The target was a type IV secretion system protein from Hyphomicrobiales, possibly a single domain of it.

Target sequence: AASKFLGDNSTSQTSANDFYAQELARVQNRNAGQMSLGQQIYDAATKRIEGIDQLRQQISSASDAKDIADLQARIQAESAFLQTDLLRMQGLQMVQQAQAQVEDQRKAEDWRKRIDTMNTALSQ

Starting binder, the first reference: MSDIEELAEEAKKQLEKVPSDKQSEAIKIMIDFFKENAKSPEDLIAFVKILKEFLIVMLQAKLKEQ

Co-folded model of the target and the binder:
């Protein structure tokens, strides 16, 4: 799934300028890293939804007070799991911000290299 | 954030109008819809929060049947 996602993005962005092609590949690699972290949160959230579906079925079939009390306790535990997932989302957002700052610095460094290469060629 | 809370409150209100013997089926339809339409981890977290509230509605209706 991840490699298909990366492949689809990378094939649509060919360019005659090698620098722009390298910049696009770097952005796509950053997005793949973000998707990897986001995929972990996505997988965890999906498992929570599946657990909720199981709780739905158990509530539907519950017939005595003990079963219902047990289900109430499980629903309350889901609040704690939800809070953990929210903290992971906040961490993912912070990583995404840091990665965007690194990409901006890399663009500046790559641009400086291109200028230096041009200046060297012109001096000869 | 306020958009998700508004959506959850409207959906909870609609679920309370559903007969108690059909609320489980309605929640299943909403679960399947959320799973098919999630666009991001943020969406899925919001859906889990909403679905938890739906289970509380269903559980309270079950208690009244006791």
């Amino acid at each position: 799934a991840a490699s298909k996602f990366l492949g689809d993005n990378s094939t649509s962005q060919t360019s005659a300028n090698d620098f722009y092609a390298q910049e696009l590949a770097r952005v796509q690699n950053r997005n793949a890293g973000q998707m990897s972290l986001g995929q972990q949160i996505y997988d965890a959230a999906t498992k929570r939804i599946e657990g909720i579906d199981q709780l739905r079925q158990q509530i539907s079939s519950a017939s005595d007070a003990k079963d219902i009390a047990d289900l109430q306790a499980r629903i309350q535990a889901e609040s704690a799991f939800l809070q953990t997932d929210l903290l992971r989302m906040q961490g993912l957002q912070m990583v995404q911000q840091a990665q965007a700052q690194v990409e901006d610095q890399r663009k500046a460094e790559d641009w400086r290299k291109r200028i230096d290469t041009m200046n060297t060629a012109l001096s000869q | 954030m306020s958009d998700i809370e508004e959506l959850a409150e409207e959906a909870k209100k609609q679920l309370e109008k559903v007969p108690s013997d059909k609320q489980s089926e309605a929640i299943k339809i909403m679960i399947d819809f959320f799973k098919e339409n999630a666009k991001s981890p943020e969406d899925l977290i919001a859906f889990v929060k909403i679905l938890k509230e739906f289970l509380i509605v269903m559980l309270q209706a079950k208690l009244k049947e006791q």

All structures and outcomes here came from prediction, and no binding was measured.

Mutant p.Leu59Pro/p.Leu63Thr replaced two leucines in the binder's third helix. Leu59 had packed against target Ile59, Ile68 and Gln72, and Leu63 against Ile68. Predicted binding was greatly diminished. No reliable pose emerged; proline may have disrupted the helix, though its effect could not be separated from the threonine's.

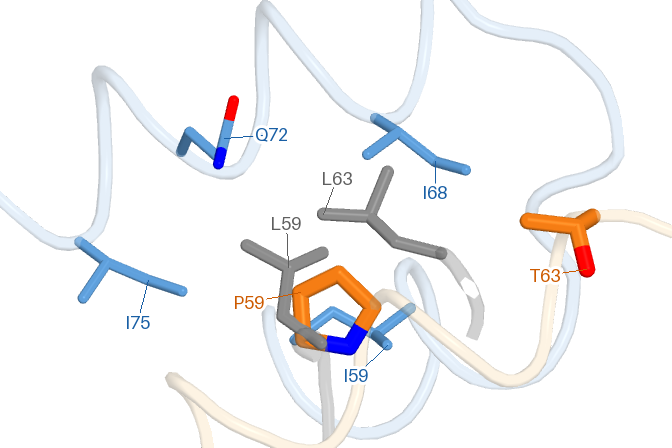
p.Leu59Pro/p.Leu63Thr overlaid on the reference pose near target Ile59 and Ile68, with old side chains gray, new ones orange and target residues blue. The close-ups each come from a single predicted structure, whose polar contacts are dashed; the text goes by what most predictions agree on, which may be fewer bonds.

Mutant p.Leu59Asn/p.Lys62Val changed the same Leu59 along with Lys62, which had touched target Ala62 and hydrogen-bonded to the Ser60 backbone. With this pair, modelled binding weakened. The binder could not be placed with confidence. Valine cannot make lysine's side-chain hydrogen bond and is a poor helix former, either of which might have mattered.

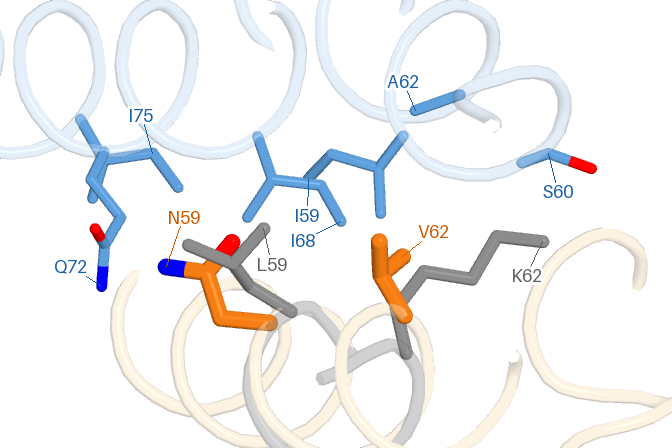
p.Leu59Asn/p.Lys62Val overlaid on the reference pose near target Ser60, Ala62 and Ile68.

Mutant p.Val48Ala shortened a third-helix residue lying against target Arg48, Ile49, Ile52 and Leu82. It roughly matched the reference in predicted binding and was not kept. Alanine reached only Leu82, so the other contacts seemed dispensable, or were offset by alanine's preference for helices.

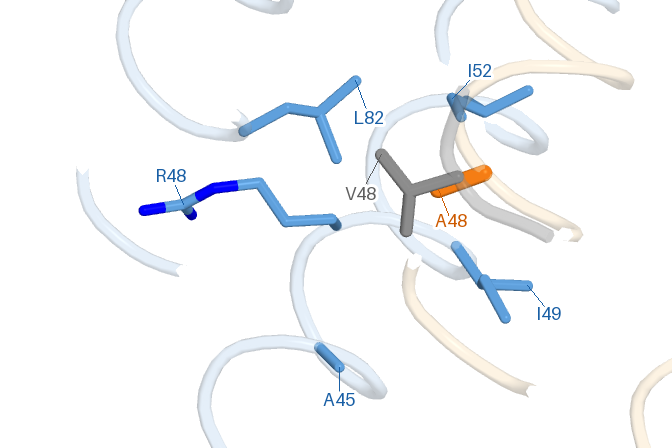
p.Val48Ala among target Arg48, Ile49, Ile52 and Leu82.

Mutant p.Gln66Leu altered the binder's last residue, which had rested on target Ile68. The mutation rendered the binder more potent in the prediction and gave a new reference. Leucine kept Ile68 and added the target's loop residues Ser63 and Asp64, while binder Met58 gained target Arg56 and binder Lys62 gained Ile68. A nonpolar cap probably seated this end of the helix better.

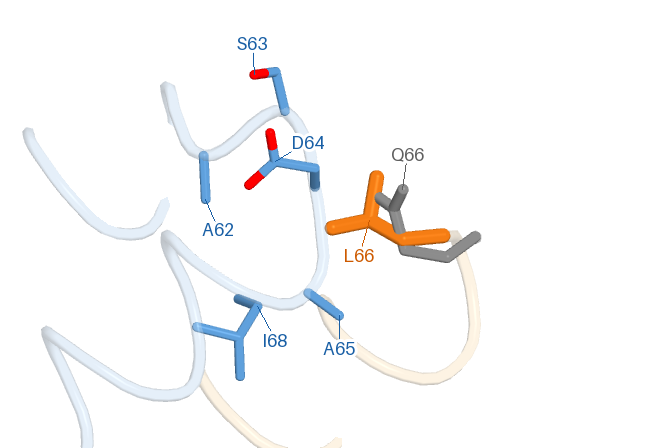
p.Gln66Leu beside target Ser63, Asp64 and Ile68.

Mutant p.Leu51Trp/p.Leu55Trp enlarged two residues midway along the third helix. Leu51 had touched target Ile52, and Leu55 had sat among target Ile52, Leu55, Arg56, Ile59 and Ile75. The binder was predicted to hold the target far less firmly. There was no dependable pose, perhaps because two indole rings overfilled a closely packed site.

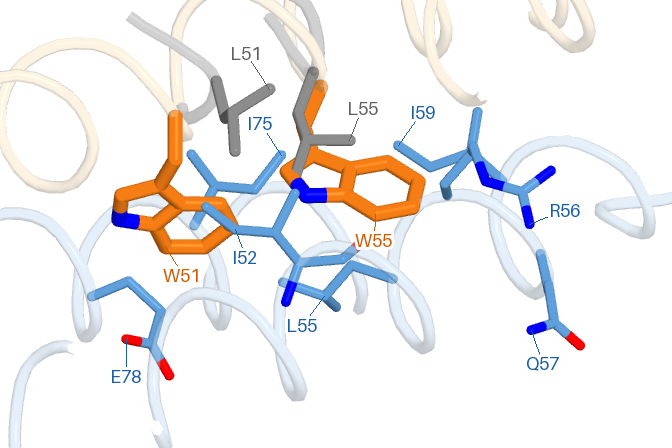
p.Leu51Trp/p.Leu55Trp overlaid on the reference pose near target Ile52, Leu55 and Ile75.

Mutant p.Lys49Ile/p.Leu59Ile replaced Lys49, which lay on target Leu82, and Leu59, still against target Ile59, Ile68 and Gln72. It seemed from the model to bind about as strongly as the reference, which stayed. Binder Ile49 kept Leu82. The isoleucine at 59 traded Ile68 for Leu71 and Ile75, and binder Leu66 also lost Ile68, suggesting that packing was merely redistributed.

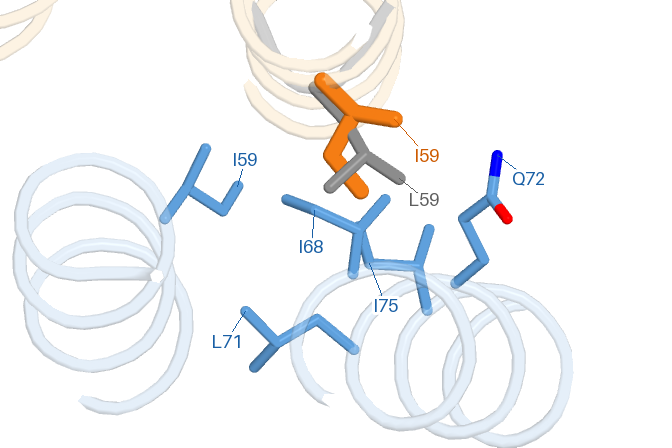
p.Leu59Ile near target Ile68, Leu71 and Ile75, with the reference overlaid on the new pose.

Mutant p.Ile27Trp/p.Pro41Val changed second-helix Ile27, which had touched target Arg56, and Pro41, which met target Ile41 and Tyr42 at the start of the third helix. Computed binding was diminished. Valine kept both partners, and tryptophan added target Ile52 and a hydrogen bond to Asp53. However, the pose shifted and binder Leu55 lost target Ile59, so the gains may have cost fit elsewhere.

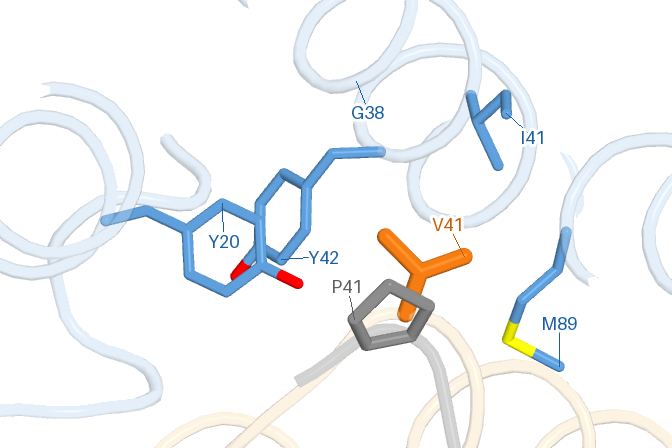
p.Pro41Val near target Ile41 and Tyr42, with the reference overlaid on the new pose.

Mutant p.Ile31Asn/p.Leu59Val put a polar group in place of second-helix Ile31, which had leaned on target Asp53, and shortened Leu59 in the target's Ile59/Ile68 patch. With these mutations, predicted binding weakened sharply. No credible pose was found. Both new residues favor helices less than the originals, a possible but unproven cause.

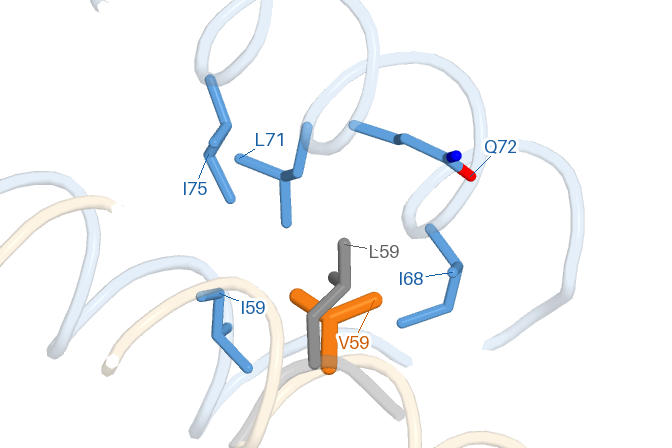
p.Leu59Val overlaid on the reference pose near target Ile59, Ile68 and Gln72.

Mutant p.Ile31Leu/p.Leu55Arg again changed the neighbor of target Asp53, and put a charge at Leu55, amid target Ile52, Leu55, Ile59 and Ile75. It fell far below the reference in modelled binding. The pose was unresolved. Arginine was the likelier cause, since its charge would lie among nonpolar groups and near target Arg56.

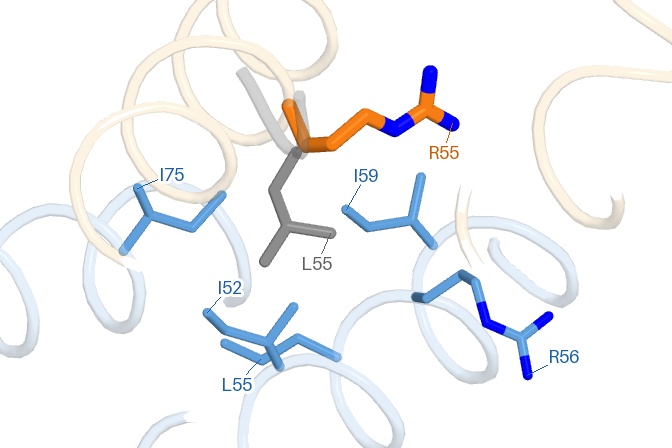
p.Leu55Arg overlaid on the reference pose near target Ile52, Arg56 and Ile75.

Mutant p.Leu44Phe enlarged a third-helix residue touching target Tyr42, Ala45 and Ile49. This left the binder's expected potency essentially unchanged, and it was not kept. The ring gave up Tyr42 and reached target Tyr20 and Thr46. There was apparently room for bulk here, but no reward for it.

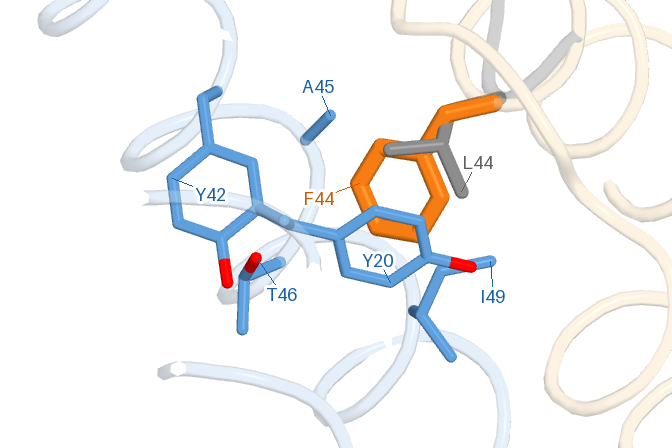
p.Leu44Phe near target Tyr20, Tyr42 and Thr46, with the reference overlaid on the new pose.

Mutant p.Asp43Ser/p.Leu59Asn paired a change at Asp43, which had no stable target contact, with another at Leu59, against target Ile59, Ile68 and Gln72. The modelled binder held the target more firmly and became the reference. Ser43 made no lasting contact either. Asn59 packed against target Ile59, Ile68 and Ile75 and hydrogen-bonded to Gln72 and the Ile68 backbone, which plausibly compensated for burying an amide. Since Asn59 had fared worse alongside Val62, its value seemed to depend on context, and Ser43 may have contributed.

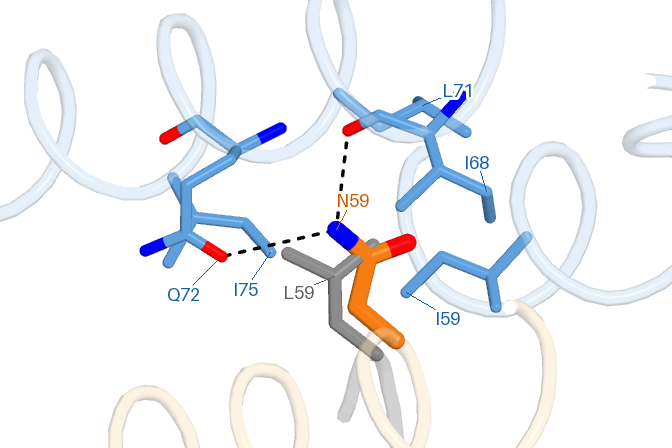
p.Leu59Asn among target Ile59, Ile68, Gln72 and Ile75.

Mutant p.Ile56Lys charged a third-helix residue that had packed against target Ile75. In the prediction it appeared to bind far less strongly than the reference. Lysine only grazed target Gln72, Ile75 and Gln76. Binder Asn59 lost its bond to Gln72, and binder Glu42 and Ile45 lost the distant target Met89, suggesting that one nonpolar contact had steadied the whole helix.

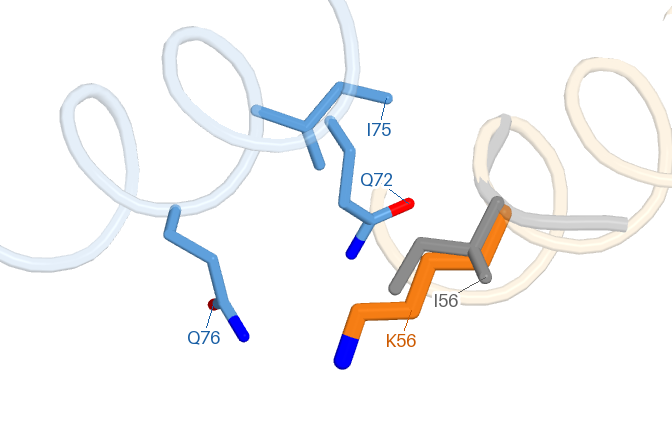
p.Ile56Lys near target Gln72, Ile75 and Gln76, with the reference overlaid on the new pose.

Mutant p.Ile45Trp/p.Leu63Met changed both ends of the third helix. Ile45 had contacted target Leu82, Asp85, Leu86 and Met89, and Leu63 had touched target Ala65 and Ile68. Predicted binding was greatly diminished. Methionine kept both partners, while tryptophan lost Leu86 and spread onto target Ile41, Ala44, Ala45 and Arg48. The pose shifted and binder Ser24 lost a hydrogen bond to target Ser60, as though the ring had levered the binder aside.

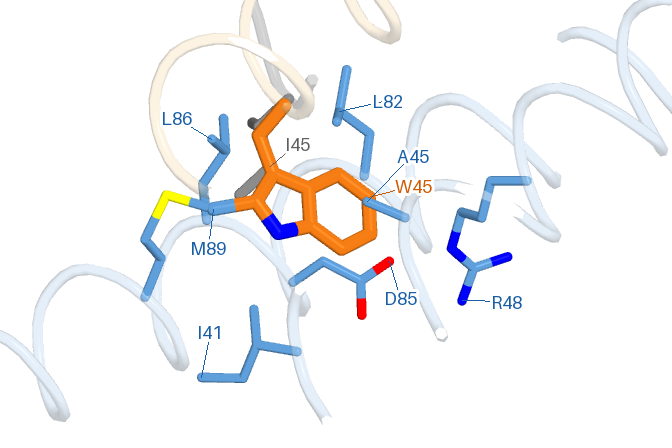
p.Ile45Trp among target Ile41, Arg48, Leu82, Leu86 and Met89.

Mutant p.Ile45Leu/p.Lys52Leu reshaped the same Ile45 and replaced Lys52, which had touched target Ile75 and hydrogen-bonded to Ser79. With these two, computed binding improved, and the mutant became the reference. Leu45 kept its predecessor's partners and added target Ile41 and Ala45. Leu52 packed against target Ile52, Glu78, Ser79 and Leu82. Fuller nonpolar packing from the pair probably outweighed the lost hydrogen bonds to Ser79 and from binder Asn59 to target Gln72.

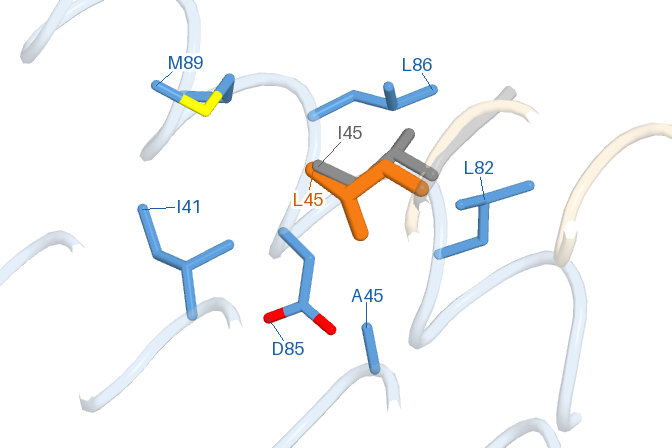
p.Ile45Leu among target Ile41, Ala45, Leu82, Leu86 and Met89.

Mutant p.Met58Tyr/p.Asn59Leu replaced Met58, which lay on target Arg56, Ile59 and Ser60, and reverted Asn59, still bonded to the target's Ile68 backbone. Its predicted binding was about level with the reference, which was retained. Tyrosine hydrogen-bonded to the Ser60 backbone, while leucine gave up the Ile68 bond and Ile75 but reached Leu71 and Gln72. Gains and losses seemed to cancel.

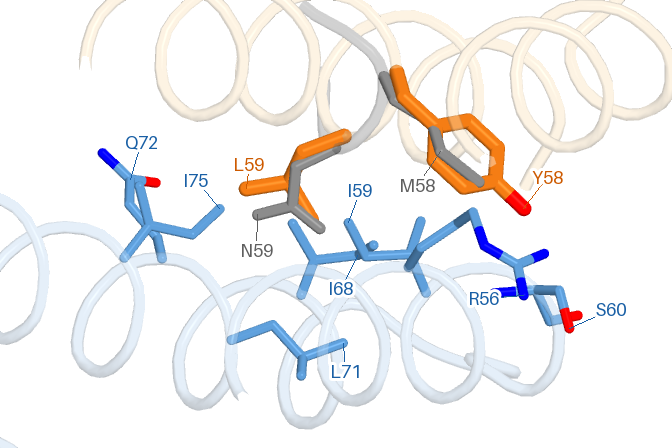
p.Met58Tyr/p.Asn59Leu near target Arg56, Ser60, Ile68 and Gln72.

Mutant p.Leu44Ala trimmed the residue touching target Tyr42, Ala45 and Ile49. This made the binder more potent in the model, and it became the reference. Alanine retained only Tyr42, so the contacts did not explain the gain. Phenylalanine had been neutral here, arguing against simple crowding.

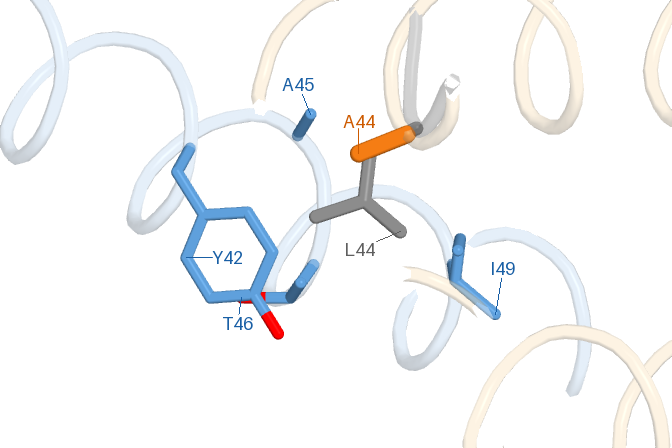
p.Leu44Ala near target Tyr42, Ala45 and Ile49.

Mutant p.Glu42Arg/p.Leu51Gln reversed the charge of Glu42, which had touched target Met89 and hydrogen-bonded to Gln93, and made Leu51 polar where it met target Ile49 and Ile52. The binder was expected to hold the target less firmly. Arginine kept both partners and added target Asp104, but glutamine lost Ile49, as did binder Lys35. Poorer coverage of that isoleucine was a plausible cause.

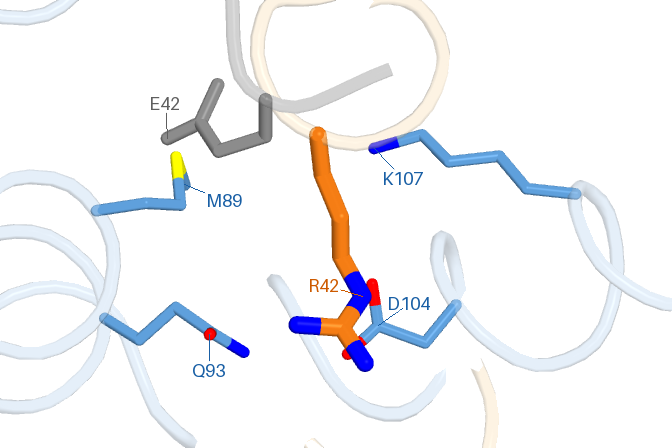
p.Glu42Arg near target Met89, Gln93 and Asp104, with the reference overlaid on the new pose.

Mutant p.Leu51Val shortened that same neighbor of target Ile49 and Ile52 while keeping it nonpolar. The model suggested that it bound less strongly than the reference. Valine reached only Ile52. Binder Phe34 picked up Ile49, but binder Lys35 lost it and the salt bridge from binder Lys28 to target Asp53 broke. Leucine's reach apparently helped seat the second helix too.

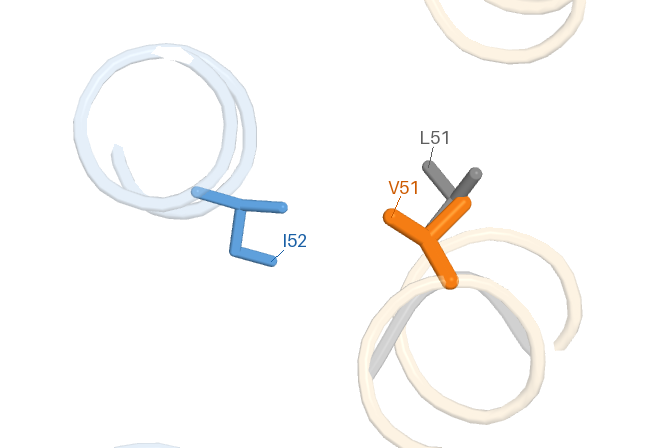
p.Leu51Val beside target Ile52, with the reference overlaid on the new pose.

The best design carried p.Asp43Ser/p.Leu44Ala/p.Ile45Leu/p.Lys52Leu/p.Leu59Asn/p.Gln66Leu. It had a confidently modelled interface and was predicted to bind far better than the starting binder.

Final sequence: MSDIEELAEEAKKQLEKVPSDKQSEAIKIMIDFFKENAKSPESALAFVKILLEFLIVMNQAKLKEL

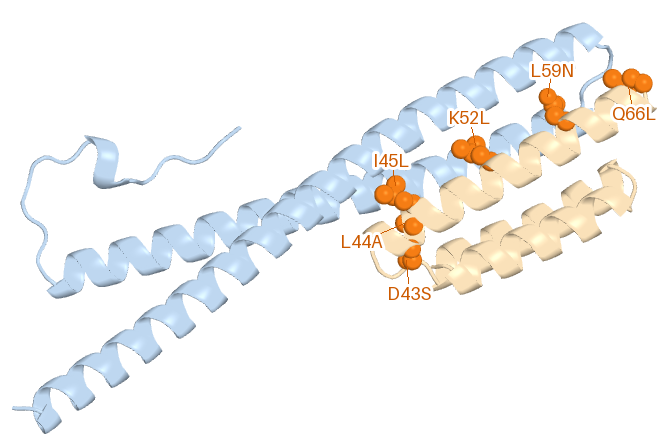
The final complex, with the target pale blue, the binder pale orange and side chains differing from the start as orange spheres.

The predictions favored a helix laying medium-sized aliphatic side chains along the target's nonpolar stripe. That meant leucine at binder 45 against target Leu82, Leu86 and Met89, leucines at 51, 52 and 55 around target Ile52, isoleucine at 56 on target Ile75, and leucines at 63 and 66 by target Ile68. Binder 59 could take leucine, isoleucine or, in the right context, a hydrogen-bonding asparagine. Alanine was preferred at 44 and tolerated at 48. At the edges, the best model paired binder Lys28 with target Asp53, Lys35 with Glu50, Glu42 with Gln93, and Lys62 with the Ser60 backbone.

Single mutations argued against lysine at binder 56 and valine at 51. Less directly, paired mutations argued against tryptophan at 27, 45, 51 or 55, arginine at 55 and proline at 59. Extra contacts did not help the predictions when the pose shifted.